How can a small helical protein grip a surface that mixes charged, aromatic and backbone groups? The target is a DUF488 family protein from Actinomycetes, and its site is rich in arginine, includes two tryptophans and lies mostly in loops. Covering polar groups costs them their water, so a binder must offer something in return. All structures and outcomes here come from computation, not from experiment.

Target sequence: MSTPKERNAEDVTADPPVVVERVYDHPTEGDGLRLFVDRLWPRGLRRDAFHFDDWAKDLAPSTELRHWYSHDVAAFSEFRERYVHELDSPTGRKAVARVQELAQGRPIVLLTATKDVSHSHAEVLAEYMLDRL

Starting minibinder, 82 residues: NLSKEELLKKGLKEFEEDLENIMENIPEKYRTDAIADAAFSLAFGYGLLDEFAEVLAKEEWKEKYPEGVLELYKKRVKEFRQ

Predicted starting complex, target first:
């Protein structure tokens, strides 16, 4: 059985330029720009529970889309299309450009309270931003 | 099962809880916008957009939230209906 390949210094991957974390899973440190990307403040969450540099509510799905999706995994493919459409609007593109400028080439950490990150708006947003880098 | 009035009371109670949480935990610069979003999300979900506006305009409610919230709420309703 072969041993796992050891990482070398040149193969030390910088963290991906955009990653997603849950507000409940991480302490208040990190090297990147930390953006809270939910539209609403999570109920029961204290102000000192996590650190963010900016609350980028303008990147979150519209209230209408969020209510429509309701985290129905079967609807995720359609949710992705509709949310990307919102991000492609003039308002959405301006919001993305603002946070990319704020980041100044640093990694971006998208923070969400969503339980199922893999079917969340934050995951879609991360993919969207990575495609535009 | 619930009447319109009962739904409104329920939604406003949830809004009060969200409002208290925001006022206690969120930096001041985000509060007005966050509160307006919370109100809109609840009112939208209950189908009570106009009823929320009427209640929030009452003096006893205006004392509970920062200046500017009702204007932002109404703006969100207007934008949704366009």
């Amino acid at each position: 059985m072969s041993t796992p390949k050891e990482r070398n210094a040149e193969d030390v991957t910088a963290d991906p330029p955009v990653v997603v974390e849950r507000v409940y899973d991480h302490p208040t440190e990190g090297d990147g720009l930390r953006l809270f990307v939910d539209r609403l403040w999570p109920r029961g969450l204290r102000r000192d529970a996590f650190h963010f540099d900016d609350w980028a509510k303008d990147l979150a799905p519209s209230t209408e889309l969020r209510h429509w999706y309701s985290h129905d995994v079967a609807a995720f493919s359609e949710f992705r299309e509709r949310y990307v459409h919102e991000l492609d609007s003039p308002t959405g593109r301006k919001a993305v450009a603002r946070v990319q400028e704020l980041a100044q080439g640093r990694p971006i950490v998208l923070l969400t309270a969503t339980k199922d990150v893999s079917h969340s708006h934050a995951e879609v947003l991360a993919e969207y931003m990575l495609d535009r880098l | 099962n619930l009447s319109k009035e009962e739904l409104l009371k329920k939604g406003l109670k949830e809004f009060e809880e969200d409002l208290e949480n925001i006022m206690e935990n969120i930096p001041e610069k985000y509060r007005t916008d966050a509160i307006a979003d919370a109100a809109f999300s609840l009112a939208f979900g209950y189908g009570l957009l106009d009823e929320f506006a009427e209640v929030l305009a009452k003096e006893e409610w205006k004392e509970k939230y920062p200046e500017g919230v009702l204007e932002l709420y109404k703006k969100r309703v207007k934008e949704f209906r366009q």

On the binder's first helix, E14 and D18 form salt bridges with target R43, while N21 and N25 hydrogen-bond to nearby loop backbone. The second helix lies across target W55, K57 and H67. Each trial makes replacements in the current lead, the best design so far, and is judged against it.

## Trial 1: E14I, N21L, A34Q, F80M

Under E14I, N21L, A34Q and F80M, the interface is predicted to become far weaker. No reliable pose emerges, so only the old contacts offer clues. Binder E14 pairs with target R43 and binder N21 bonds to the target's P42 backbone, tasks that hydrocarbon side chains cannot perform. Glutamine may also crowd target W55, where alanine fits.

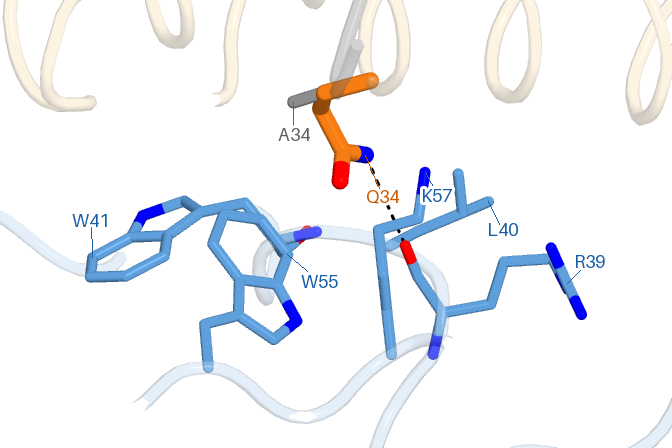
A34Q, with the old side chain in gray, the new in orange, and target R39, L40, W41, W55 and K57 in blue. Throughout, dashed lines are the polar contacts of just the one model drawn; the description keeps to bonds found in a majority of the models.

## Trial 2: N25Q, D33Q

Predicted binding with N25Q and D33Q worsens sharply, and the binder's placement becomes uncertain. In the current lead, N25 bonds to the target's R47 backbone and D33 pairs with target K57. Neutralizing that salt bridge is a plausible cause, though neither replacement is tested alone.

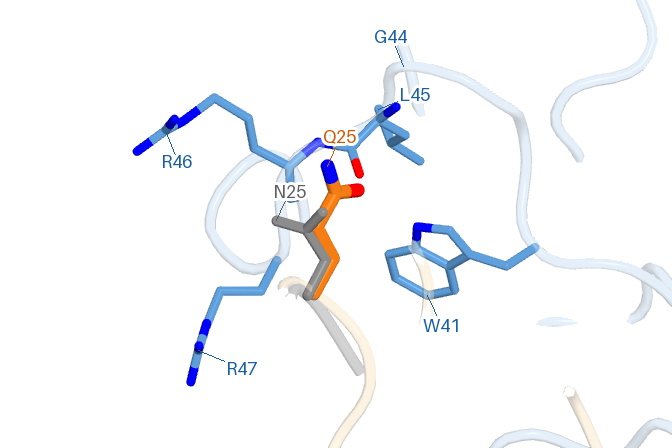
N25Q, overlaid on the earlier pose, near target W41, R46 and R47.

## Trial 3: N21Q, G45E

Should N21Q and G45E be made, recognition of the target is expected to improve. Binder Q21 keeps the hydrogen bond to the target's P42 backbone, adds others at G44 and L45, and rests against W41, R43 and G44. Its extra methylene seems to bring the amide within reach of more of the loop. On the second helix, E45 meets target H67, which glycine only grazes. Either may contribute, and both enter the current lead.

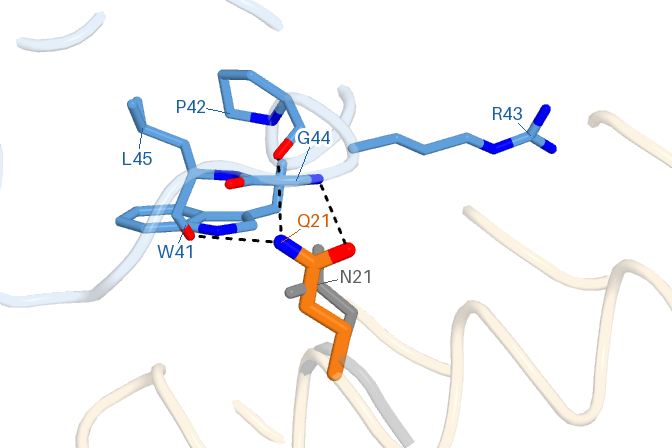
N21Q beside the target loop from W41 to L45.

## Trial 4: E14G, D33F, A38V, F44Y

Under E14G, D33F, A38V and F44Y, the modelled interface becomes far weaker, with no dependable pose. The acids that pair with target R43 and K57 disappear, while bulk is added near target L40 and H67. Lost charge pairing may matter, and glycine may loosen the first helix.

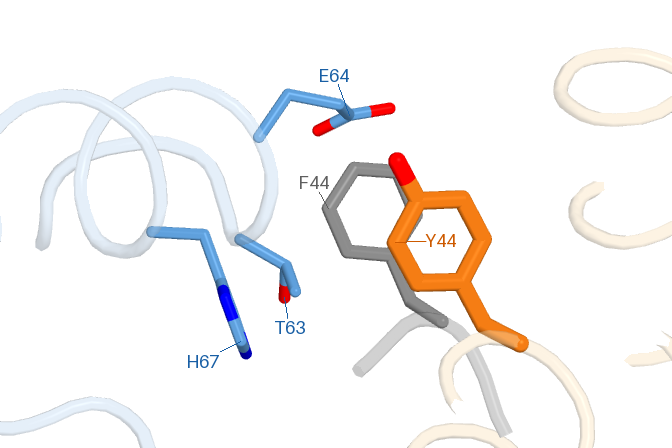
F44Y, overlaid on the earlier pose, with target T63, E64 and H67.

## Trial 5: Q21Y, E45K

Computed binding with Q21Y and E45K worsens greatly, leaving the arrangement unresolved. Tyrosine probably cannot reproduce the bonds between binder Q21 and the target backbone. Lysine also reverses the charge next to target H67, at an already basic site.

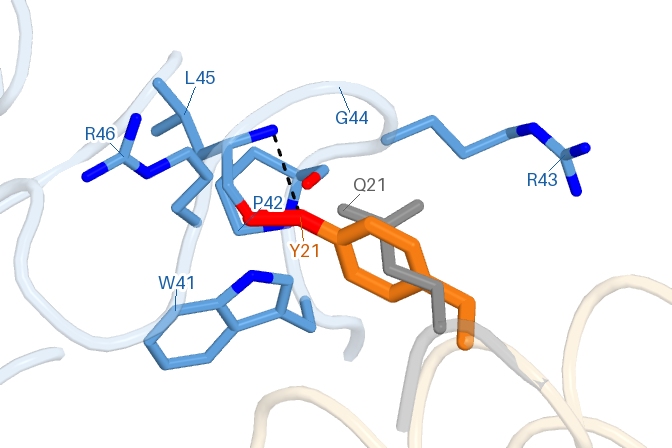
Q21Y beside the target loop from W41 to R46.

## Trial 6: Y30G, E45L

Should Y30G and E45L be made, predicted recognition deteriorates severely. Binder Y30 lies against target F52 and W55 and bonds to the W55 backbone, whereas glycine keeps no consistent contact. The binder docks differently, its position 45 moving from target H67 to W55 and K57. The tyrosine may help set the orientation.

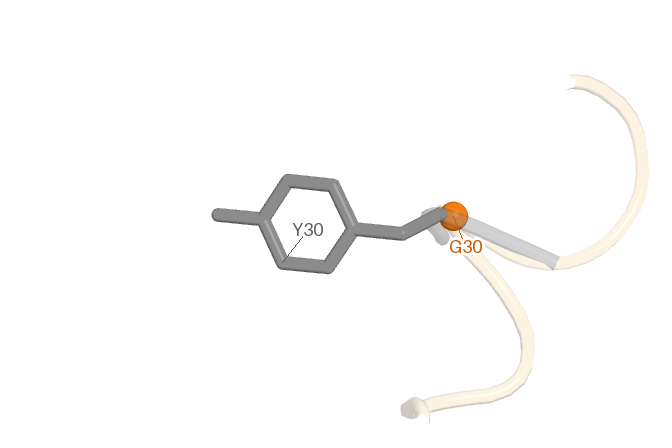
Y30G, with the old binder overlaid on the new pose and no target residue near enough to draw.

## Trial 7: S41D

Under S41D, the interface is predicted to become stronger. On the second helix, serine touches target L40 and hydrogen-bonds to target R66. Aspartate stays against L40, forms a salt bridge with R66 and gains a hydrogen bond to target H67. This lone replacement earns the credit, probably by matching a short acid to a nearby positive charge, and joins the current lead.

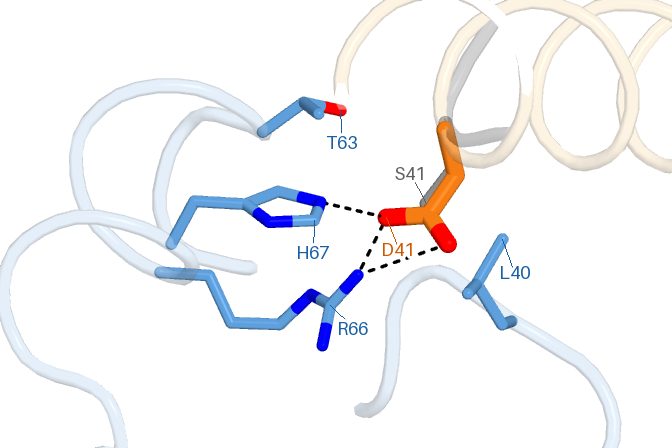
S41D with target L40, T63, R66 and H67.

## Trial 8: Q21W, Y30I, D37Q, A38N

Modelled binding with Q21W, Y30I, D37Q and A38N worsens steeply, and no trustworthy pose results. The binder gives up its loop-binding amide, its ring against target F52 and W55, and the charge that pairs with target R39 and K57. Any of these losses could be responsible.

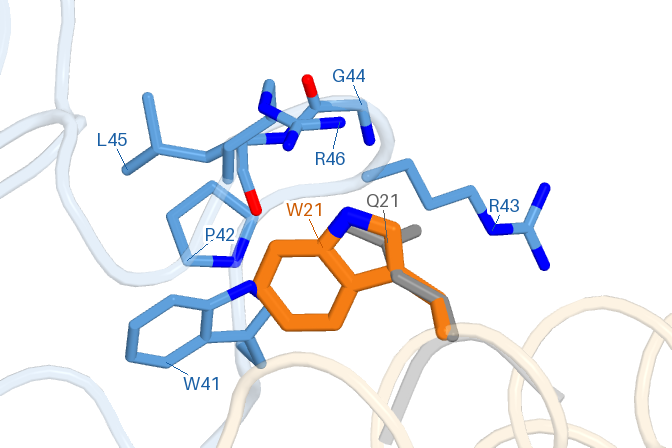
Q21W, overlaid on the earlier pose, along target W41 to R46.

## Trial 9: N25Q, A38N

Should N25Q and A38N be made, recognition is expected to continue about unaltered. Binder Q25 still touches target R46 and bonds to the R47 backbone, while binder position 38 still only brushes target L40. Neither is kept, but this tolerance points toward D33Q as the likelier problem in trial 2.

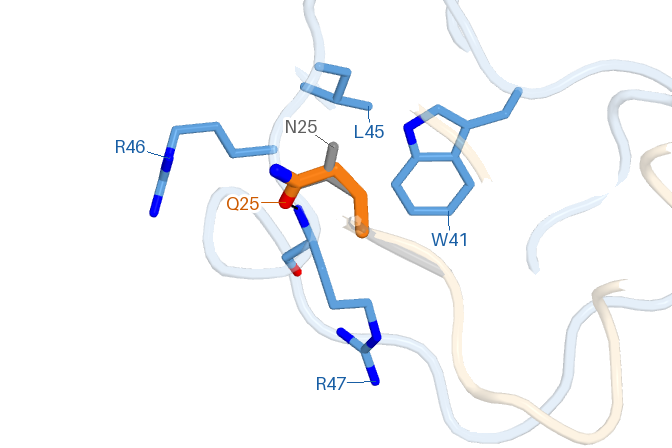
N25Q with target W41, L45, R46 and R47.

## Trial 10: F80K

Under F80K, the computed interface becomes neither appreciably stronger nor weaker. Both side chains reach from the fifth helix to lie against target E64, and lysine forms no salt bridge there. Opposite charges evidently need more than proximity to pay off. The current lead keeps F80.

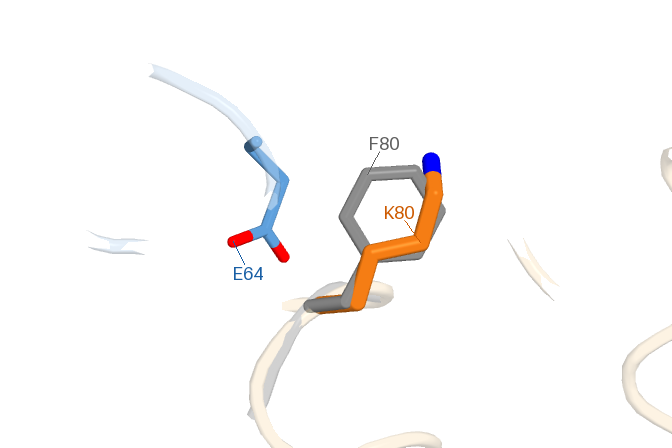
F80K next to target E64.

## Trial 11: D41P, L42F

Predicted binding with D41P and L42F worsens drastically, and the binder cannot be placed reliably. Proline removes the acid that engages target R66 and H67 and may distort the second helix. Phenylalanine adds bulk where leucine scarcely reaches target R43.

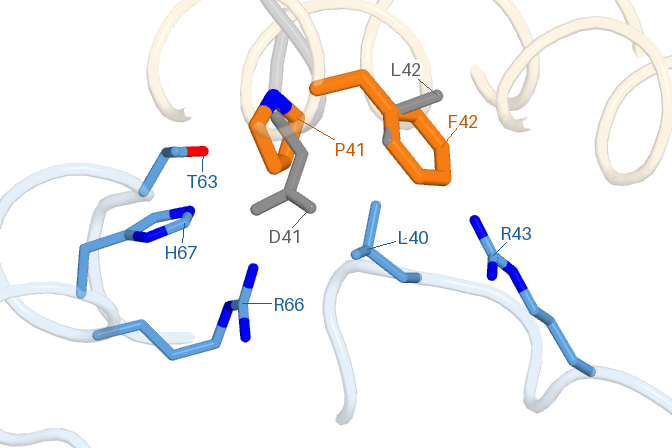
D41P and L42F, overlaid on the earlier pose, with target L40, R43, R66 and H67.

## Trial 12: D18E

Should D18E be made, modelled recognition deteriorates. The salt bridge with target R43 survives, but binder Q21 loses its packing against target W41 and R43 and its bond to the P42 backbone. The longer acid may shift the helix relative to the loop, so even a conservative replacement can disturb a neighbor.

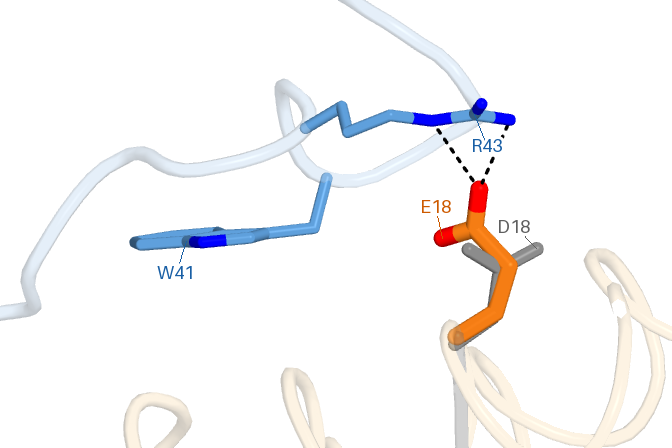
D18E with target W41 and R43.

## Trial 13: Y30A, E45A

Under Y30A and E45A, the interface is expected to become far weaker, and its geometry is uncertain. Methyl groups probably cannot fill the space that tyrosine occupies against target F52 and W55, or glutamate against target H67. As in trial 6, the two positions change together, so their effects cannot be separated.

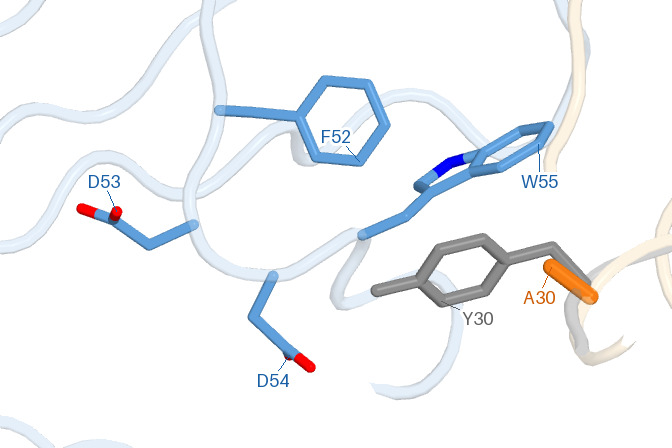
Y30A, overlaid on the earlier pose, with target F52 to W55.

## Trial 14: I22L, I26A, F40Y, R81K

Computed binding with I22L, I26A, F40Y and R81K improves. Binder L22 gains contact with target W41, while binder position 26 trades packing against target W41 and W55 for a backbone hydrogen bond to target R47. Binder Y40 stays against target T63 and adds a hydrogen bond to E64, presumably through its hydroxyl. Position 81 has no lasting contact before or after.

Nearby, binder E24 now pairs with target R46, binder P27 meets target F52, and binder Y30 bonds to target D54. The smaller alanine may let this region settle differently, but no replacement is isolated. All four enter the current lead.

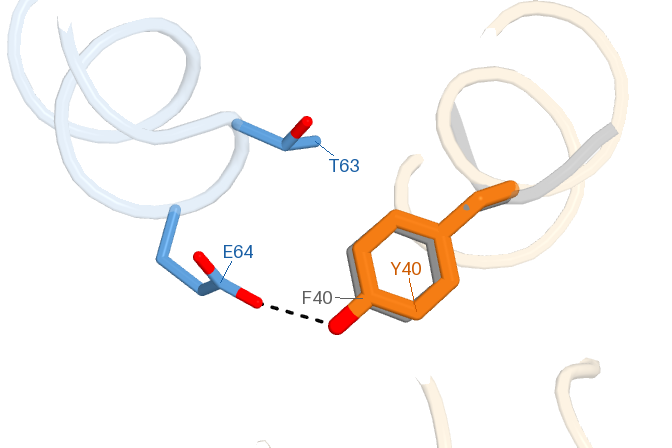
F40Y with target T63 and E64.

## Trial 15: Q21I, L22N, Y30R, Y40A

Should Q21I, L22N, Y30R and Y40A be made, predicted recognition deteriorates. Binder I21 keeps its packing but loses the bonds to the loop backbone, N22 only skims target W41, and A40 lets go of target T63 and E64. Binder R30 preserves the contacts with target W55 and pairs with D54, but approaches the like charge of target R98. The new salt bridge apparently cannot offset the losses.

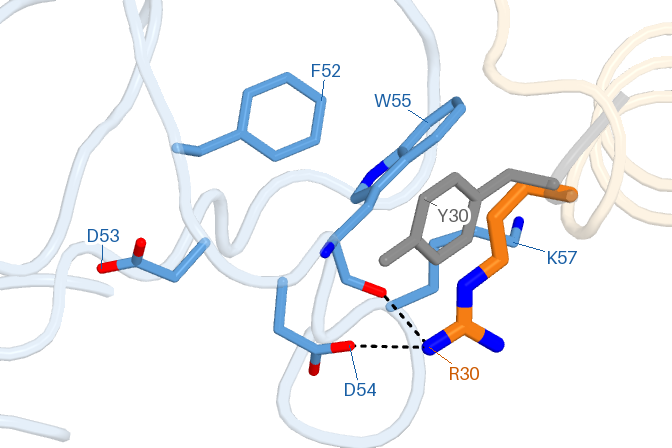
Y30R with target F52, D54, W55 and K57.

## Trial 16: Y30F, R31E, D37M, L42Y

Under Y30F, R31E, D37M and L42Y, the modelled interface becomes far weaker. Binder position 30 loses target D54 and W55, position 37 forfeits its salt bridges with target R39 and K57, and Q21 partly releases the loop. These losses seem to outweigh removing a like charge near target R47 and gaining contacts with target L40 and E64.

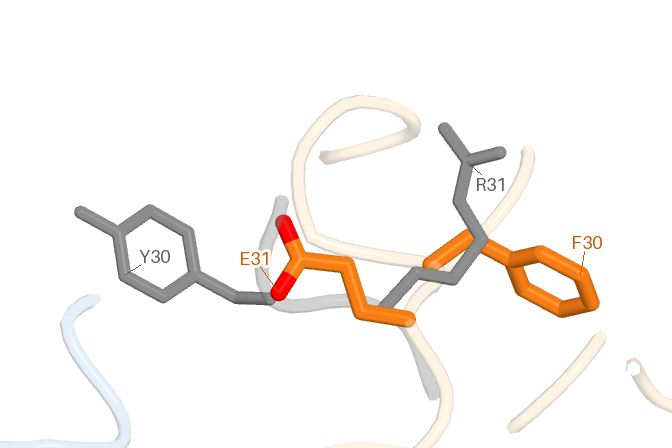
Y30F and R31E, with the old binder overlaid on the new pose and no target residue near enough to draw.

## Trial 17: D18E, D33Y, Y40N, R76L

Binding with D18E, D33Y, Y40N and R76L is predicted to worsen greatly. The salt bridge from binder position 33 to target K57 goes, as does the hydrogen bond from position 40 to target E64. Binder Q21 again loses loop contacts, echoing D18E alone. Position 76 stays out of steady contact.

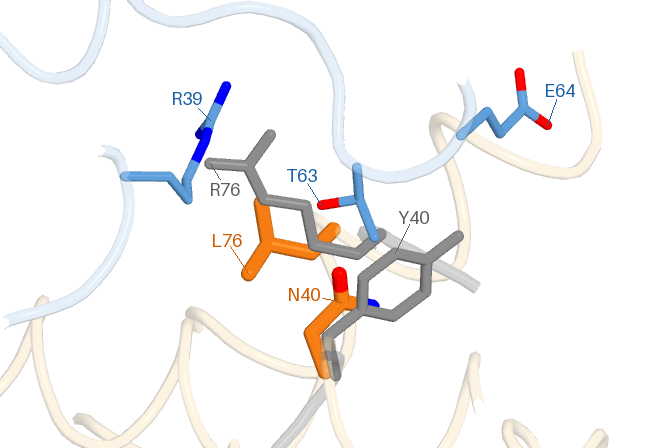
Y40N and R76L with target R39, T63 and E64.

## Trial 18: N25S, E28D, E45D, R76K

Should N25S, E28D, E45D and R76K be made, computed recognition continues essentially unaltered. Binder S25 sheds some contacts but retains target W41 and R47, and binder D45 still meets target H67. The other two positions make no regular contact, which may explain their tolerance. None is carried forward.

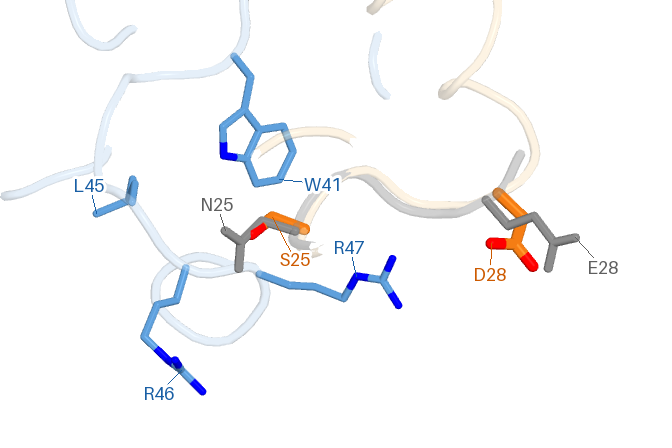
N25S and E28D with target W41, L45, R46 and R47.

## Trial 19: A38E, F44A

Under A38E and F44A, the interface is predicted to become weaker. Binder F44 spreads over target T63, E64 and H67, which alanine hardly reaches, and binder Q21 also loses loop contacts. Since position 38 remains marginal beside target L40, the missing ring is the likelier cause.

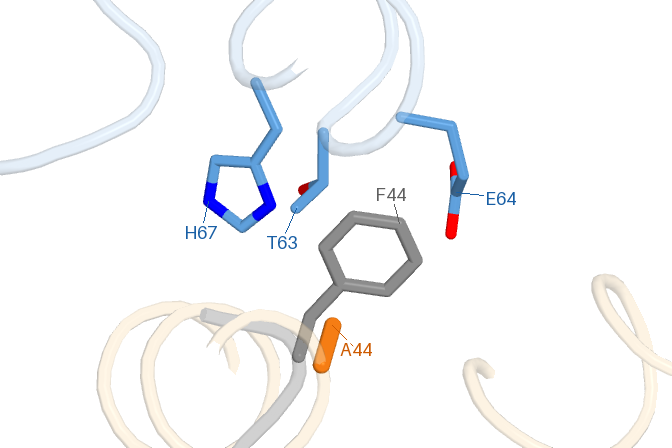
F44A with target T63, E64 and H67.

## What the predictions favor

The best design is the lead from trial 14, predicted to bind far better than the start. It carries N21Q, I22L, I26A, F40Y, S41D, G45E and R81K.

Final sequence: NLSKEELLKKGLKEFEEDLEQLMENAPEKYRTDAIADAAYDLAFEYGLLDEFAEVLAKEEWKEKYPEGVLELYKKRVKEFKQ

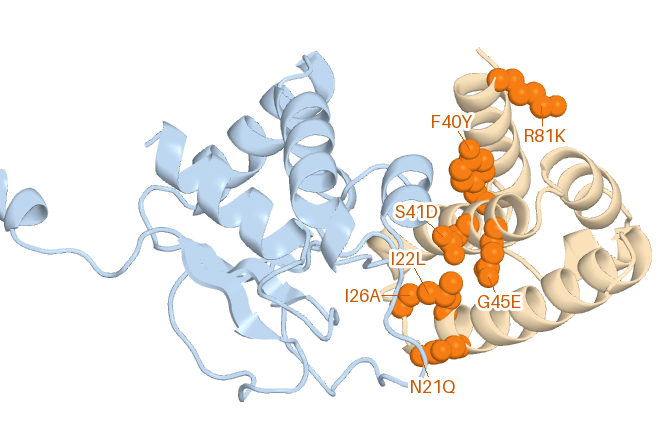
The final complex, with the target pale blue, the binder pale orange and side chains that differ from the start as orange spheres.

The predictions favor short acids facing the target's basic residues: binder D18 at target R43, D33 and D37 at target K57 and R39, and D41 at target R66. Only S41D shows a gain on its own. They also favor glutamine at binder position 21 to bond with the loop backbone, leucine at 22 against target W41, and a small residue at 26. Binder Y30 and Y40 combine packing with hydrogen bonds around target W55 and E64, while F44 covers the target's helical surface at H67. These preferences rest mainly on grouped replacements.

Binder positions 25, 38, 45 and 80 accept some variation. The changes to avoid are lengthening D18 and, judging from combined replacements, neutralizing the interface aspartates, exchanging Q21 for a hydrophobic or aromatic residue, stripping the rings at 30, 40 and 44, or putting proline in the second helix.